# Side-chain swaps in an antibody Fv against a DUF2914 domain

The starting design is an antibody Fv that sits across the strands and an adjoining loop of a DUF2914 domain-containing protein from Thermoanaerobaculum. All structures and binding effects here are model predictions, and experiments could show otherwise.

Target sequence: MAKKGLLAVACGVLLATGLWAAEPQATAVVGTGVENRQPQGVGEEFPSQVGALFCFSEVKNYEGTLLHVWFHGEKEVARIELPVKGERFRTWSKKRIPASWTGPWRVEVQTADGKVLAEAKFTVKD

Starting design: VH: EVQLVESGGDLVKPGGSLKLSCAASGFTFSSYGMSWVRQTPDKRLEWVATIFPDGSSTYYPDSVKGRFTISRDNAKNTLYLQMSSLKSEDSAMYYCARGDDPDDDIFEYWGQGTLVTVSA VL: DIVMTQSPSSLTVTAGEKVTMSCTSSQSLLDSDTGVNYLTWYQQKPGQPPKVLIYWASNRESGVPDRFTGSGSGTDFTLTISSVQAEDLAVYYCQNSYSKVRTFGGGTKLELK

Numbering is sequential along each chain. Binder residues are marked heavy or light, and all others belong to the target.

Heavy Thr28 and Ser31 hydrogen-bond to target Glu81. Heavy Asp100, heavy Glu108 and light Glu61 form salt bridges in the basic patch of target Lys94 and Arg96. Light Tyr55 and Trp56 also rest against Arg96, while light Thr34 and Val36 meet the target loop from Pro98 to Trp101.

## The Glu81 strand and the basic patch

Trial 1 makes three swaps: heavy threonine 28 to isoleucine, light aspartate 33 to tyrosine and light tyrosine 55 to threonine. The predicted outcome is a large decline in binding. The variant cannot be placed reliably. Threonine is too short to replace the light Tyr55 ring, which lies against target Gly51 and Arg96, but any of the swaps could contribute.

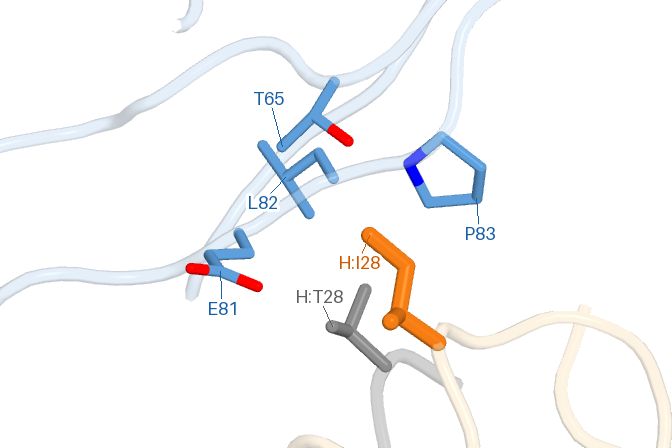
Heavy threonine 28 to isoleucine near target Glu81, Leu82 and Pro83, with the old side chain gray, the new one orange and target residues blue. The close-ups each come from a single predicted structure, whose polar contacts are dashed; the text goes by what most predictions agree on, which may be fewer bonds.

With light tryptophan 56 to tyrosine and light glutamate 61 to aspartate, trial 2 is expected to bind far less avidly. No dependable pose emerges. Both swaps keep the chemical class but shrink the side chain, so light Trp56's cover of target Arg96, Ile97 and Pro98, or light Glu61's reach to Lys94 and Arg96, may depend on size.

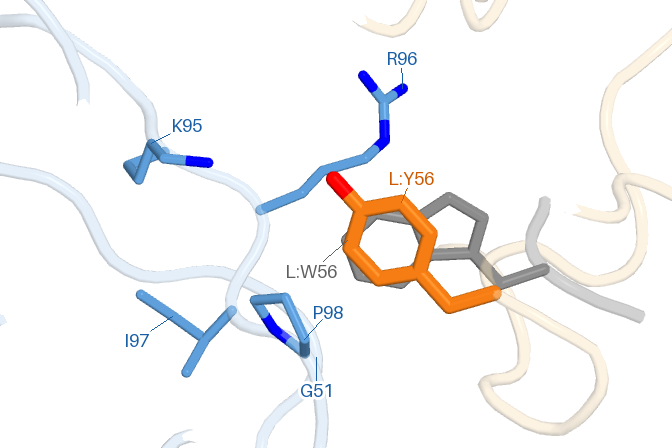
Light tryptophan 56 to tyrosine beside target Arg96, Ile97 and Pro98.

Trial 3 pairs heavy threonine 28 to isoleucine with heavy aspartate 101 to glutamate, which greatly boosts predicted binding. Heavy Ile28 gives up a hydrogen bond but extends along target Glu81 to the nonpolar Leu82 and Pro83. Heavy Glu101 reaches further than the aspartate, which had no stable contact, forming a salt bridge with Lys95 and a hydrogen bond to the Arg96 backbone. Heavy Pro102 now meets Ile80, and heavy Asp100 replaces heavy Glu108 as a partner of Lys94. The two swaps cannot be credited separately, and both enter the working design.

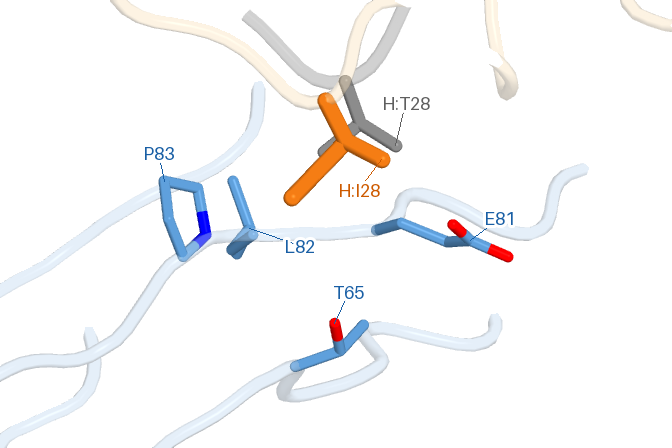
Heavy threonine 28 to isoleucine near target Glu81, Leu82 and Pro83.

For trial 4, heavy aspartate 100 to tyrosine, heavy glutamate 101 to tyrosine and light tryptophan 56 to valine, the prediction is much weaker binding than the working design. The complex is too uncertain to read. The swaps remove acids facing target Lys94, Lys95 and Arg96 along with a broad ring, and either loss could matter.

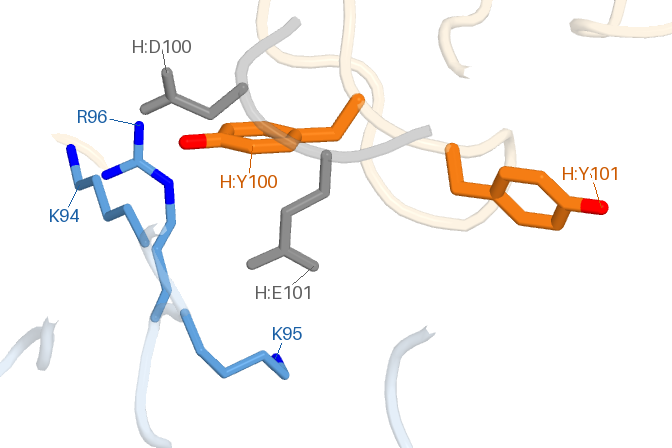
Heavy aspartate 100 and glutamate 101 to tyrosine, overlaid on the earlier pose near target Lys94, Lys95 and Arg96.

## CDR-L1 and CDR-H3

Trial 5 changes light aspartate 33 to glutamate, light glycine 35 to lysine and light tyrosine 38 to leucine. The computed result is improved binding. Light Glu33 gains a salt bridge with target Lys75 and a backbone hydrogen bond to Trp101, though both fade in later models. Light Lys35 settles against Ser100, which the glycine only grazed, and light Thr34 picks up Pro98. Light position 38 stays clear of the target. A closer fit of this loop may explain the gain, and all three swaps are kept.

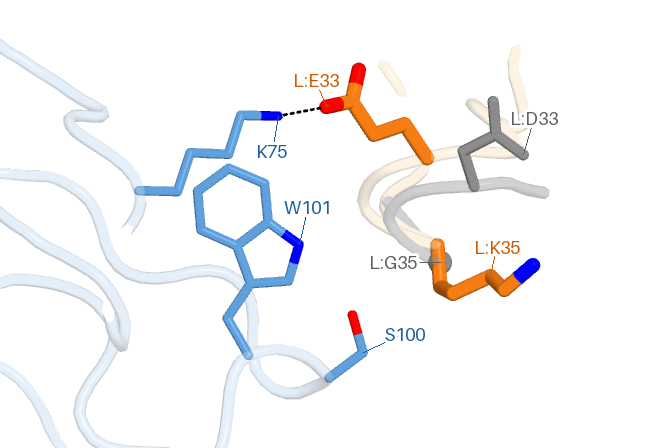
Light aspartate 33 to glutamate and glycine 35 to lysine near target Lys75, Ser100 and Trp101.

With heavy methionine 34 to leucine, heavy aspartate 100 to asparagine and light arginine 102 to isoleucine, trial 6 is predicted to bind more avidly. Heavy Asn100 trades salt bridges with target Lys94 and Arg96 for a hydrogen bond to the Lys94 backbone. Heavy Glu108 regains Lys94, while heavy Glu101 loses its bond to the Arg96 backbone. The other two positions lie off the interface, and the contacts do not clearly explain the gain. This becomes the working design.

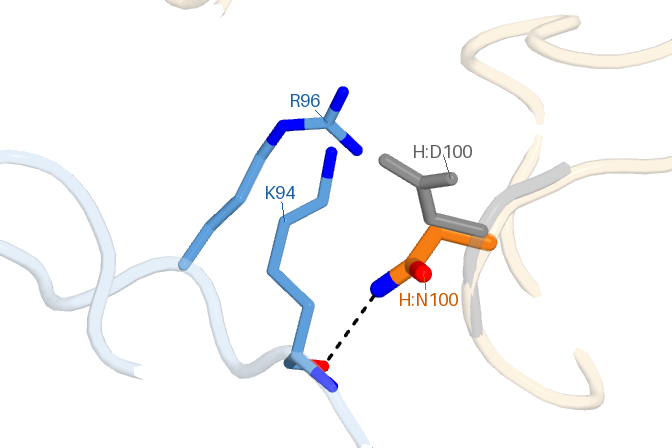
Heavy aspartate 100 to asparagine beside target Lys94 and Arg96.

## CDR-H1 and other contact loops

Trial 7 combines heavy isoleucine 28 to proline, heavy tyrosine 32 to lysine and light tyrosine 55 to arginine, and sharply reduces modelled binding. The Fv shifts to another pose, in which heavy Pro28 loses the target and heavy Lys32 bonds to the Arg79 backbone. Light Arg55 leaves Gly51 and Arg96 and lies near Lys94, where like charges probably repel.

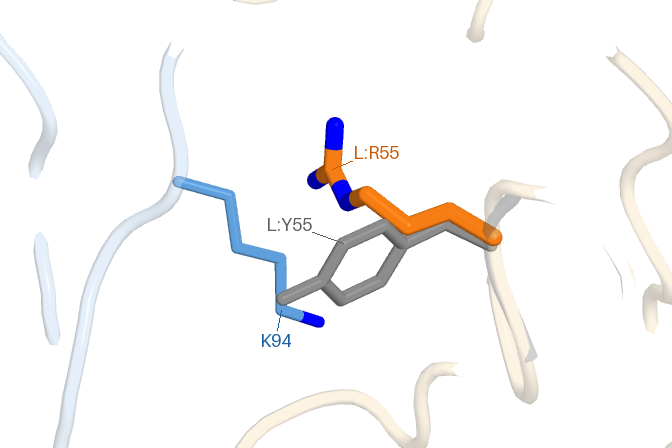
Light tyrosine 55 to arginine near target Lys94, with the old binder overlaid on the new pose.

For trial 8, heavy isoleucine 28 to arginine, light glutamate 33 to aspartate and light threonine 34 to phenylalanine, binding is forecast to be greatly weakened. Heavy Arg28 forms a salt bridge with target Glu81 but gives up Leu82 and Pro83. Light Phe34 and Val36 lose Pro98, heavy Pro102 loses Ile80, and light Asp33 makes no lasting contact. The new charge pair apparently cannot offset the lost nonpolar contact.

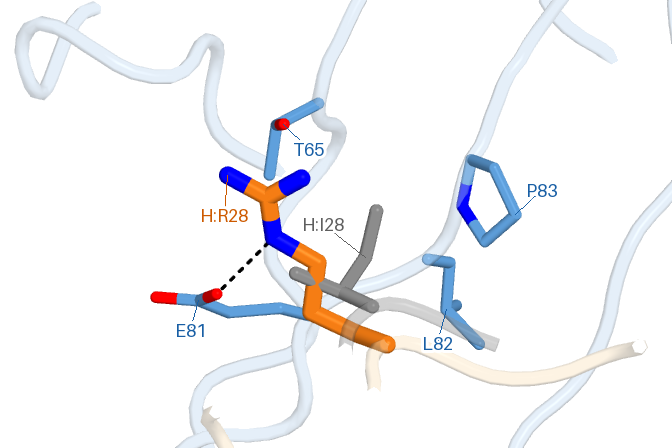
Heavy isoleucine 28 to arginine near target Glu81, Leu82 and Pro83.

Trial 9 swaps heavy isoleucine 28 to glutamate, light threonine 34 to serine and light valine 36 to leucine. The predicted outcome is a steep decline in binding. Heavy Glu28 hydrogen-bonds to target Thr65, but sits near the like-charged Glu81 and also forfeits Leu82 and Pro83. Light Ser34, lacking threonine's methyl group, loses Pro98 and Trp101, and light Lys35 slips off Ser100. Light Leu36 keeps Pro98, which makes it the least likely cause.

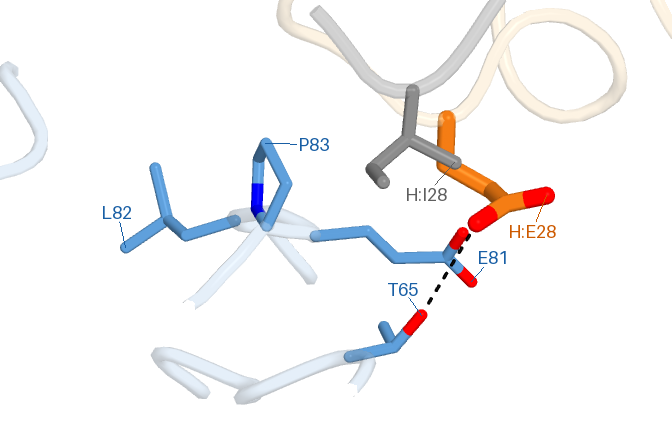
Heavy isoleucine 28 to glutamate near target Thr65, Glu81, Leu82 and Pro83.

With heavy isoleucine 28 to leucine, heavy asparagine 100 to arginine and heavy glutamate 101 to glutamine, trial 10 is expected to bind much less avidly. Its placement is uncertain. Adding a positive charge by target Lys94 while removing the acid paired with Lys95 plausibly works against this basic strand.

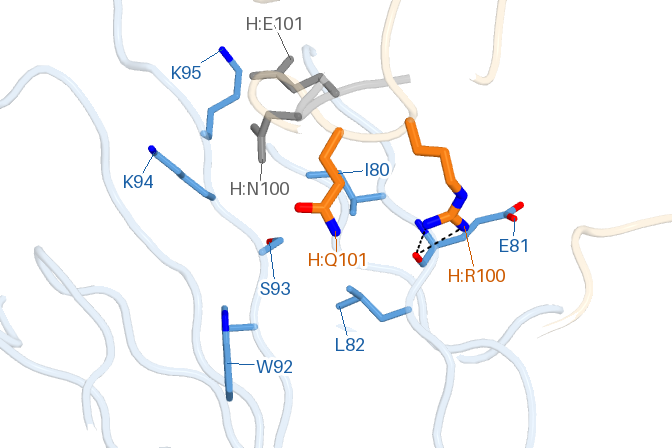
Heavy asparagine 100 to arginine and glutamate 101 to glutamine near target Lys94 and Lys95.

## The Arg96 to Trp101 stretch and its surroundings

Trial 11 introduces heavy serine 31 to aspartate, heavy proline 102 to tyrosine and light glutamate 61 to tyrosine, which strongly reduces predicted binding. The pose changes, and heavy Tyr102 lies against target Ile97, Pro98 and Trp101, whereas the proline met Ile80. Heavy Asp31 leaves Glu81, and light Tyr61 offers nothing in place of the salt bridges with Lys94 and Arg96.

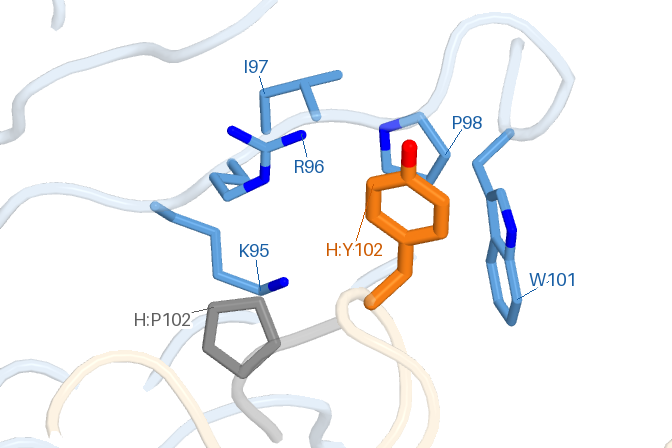
Heavy proline 102 to tyrosine near target Ile97, Pro98 and Trp101, with the old binder overlaid on the new pose.

For trial 12, heavy glycine 33 to alanine and light lysine 35 to glutamate, computed binding is about unchanged. Heavy Ala33 stays off the target, and light Glu33 recovers its backbone bond to Trp101. Light Glu35 touches Ser100 as the lysine did, suggesting that charge matters little there. Neither swap is kept.

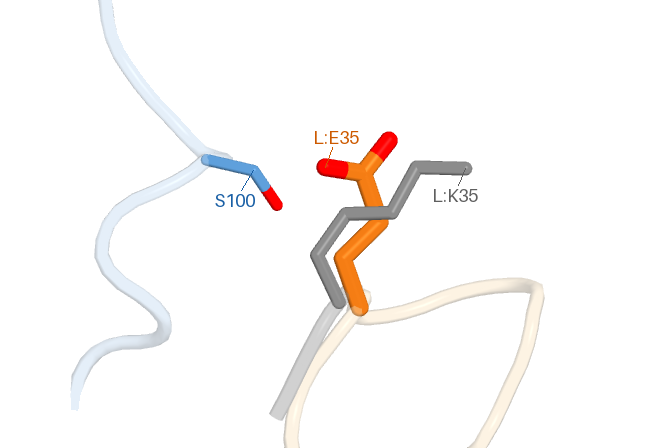
Light lysine 35 to glutamate beside target Ser100.

Trial 13 changes heavy isoleucine 28 to leucine and light tyrosine 55 to arginine. The modelled outcome is a large decline in binding. No reliable complex is obtained. An arginine beside target Arg96 is the likelier problem, though leucine's different branching may also fit Leu82 and Pro83 poorly.

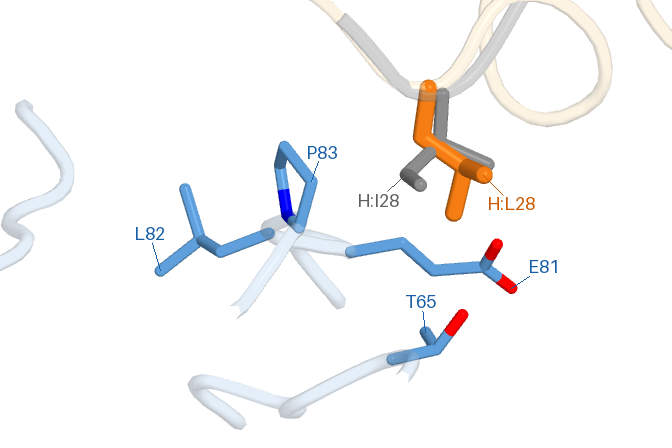
Heavy isoleucine 28 to leucine, overlaid on the earlier pose near target Glu81, Leu82 and Pro83.

With heavy isoleucine 28 to aspartate, light threonine 34 to methionine and light tryptophan 56 to valine, trial 14 is predicted to bind far less avidly. The pose is again unresolved. All three swaps disturb side chains that cover target Pro83 or Pro98, so the cause cannot be narrowed down.

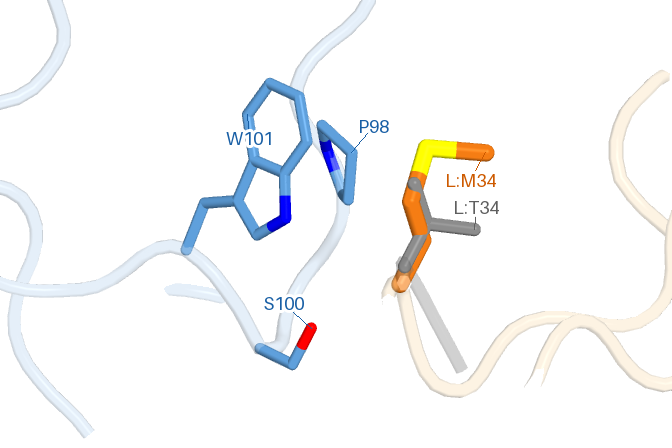
Light threonine 34 to methionine, overlaid on the earlier pose near target Pro98, Ser100 and Trp101.

Trial 15 combines light tyrosine 55 to phenylalanine, light tryptophan 56 to tyrosine and light asparagine 59 to aspartate, and reduces predicted binding. Light Phe55 still covers target Gly51 and Arg96 but has no hydroxyl to bond to the Gly51 backbone. Light Tyr56 keeps Arg96 and Pro98 but loses Ile97, while light Asp59 moves closer to Gly51. Retaining both rings may be what limits the damage.

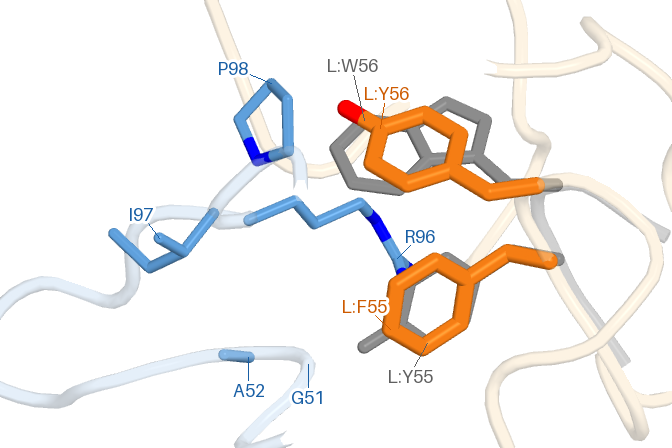
Light tyrosine 55 to phenylalanine and tryptophan 56 to tyrosine near target Gly51, Arg96, Ile97 and Pro98.

## The interface as a whole

The best design is that of trial 6, which also carries the swaps of trials 3 and 5. It is predicted to bind far better than the start, with a confidently modelled interface.

Final design: VH: EVQLVESGGDLVKPGGSLKLSCAASGFIFSSYGLSWVRQTPDKRLEWVATIFPDGSSTYYPDSVKGRFTISRDNAKNTLYLQMSSLKSEDSAMYYCARGNEPDDDIFEYWGQGTLVTVSA VL: DIVMTQSPSSLTVTAGEKVTMSCTSSQSLLDSETKVNLLTWYQQKPGQPPKVLIYWASNRESGVPDRFTGSGSGTDFTLTISSVQAEDLAVYYCQNSYSKVITFGGGTKLELK

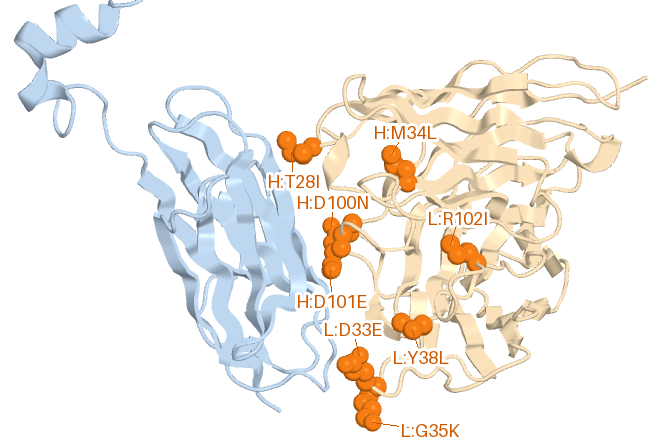
The final complex, with the target pale blue, the binder pale orange and side chains that differ from the start as orange spheres.

Every trial changes several residues, so preferences at single positions are inferences. The predictions favor acids around target Lys94, Lys95 and Arg96, supplied by heavy Glu101, Asp104 and Glu108 and light Glu61, while heavy position 100 accepts a neutral asparagine. They favor light Tyr55, with its hydroxyl, at Gly51, and the large light Trp56 ring across Arg96, Ile97 and Pro98. Compact nonpolar surfaces complete the fit: heavy Ile28 at Leu82 and Pro83, heavy Pro102 at Ile80, heavy Ile106 at Arg96, and light Thr34 and Val36 at Pro98. Light position 35 appears to take either charge.

The predictions argue against positive charge facing the basic patch, smaller side chains at light positions 55, 56 and 61, and trading the nonpolar contact at heavy position 28 for a charged group.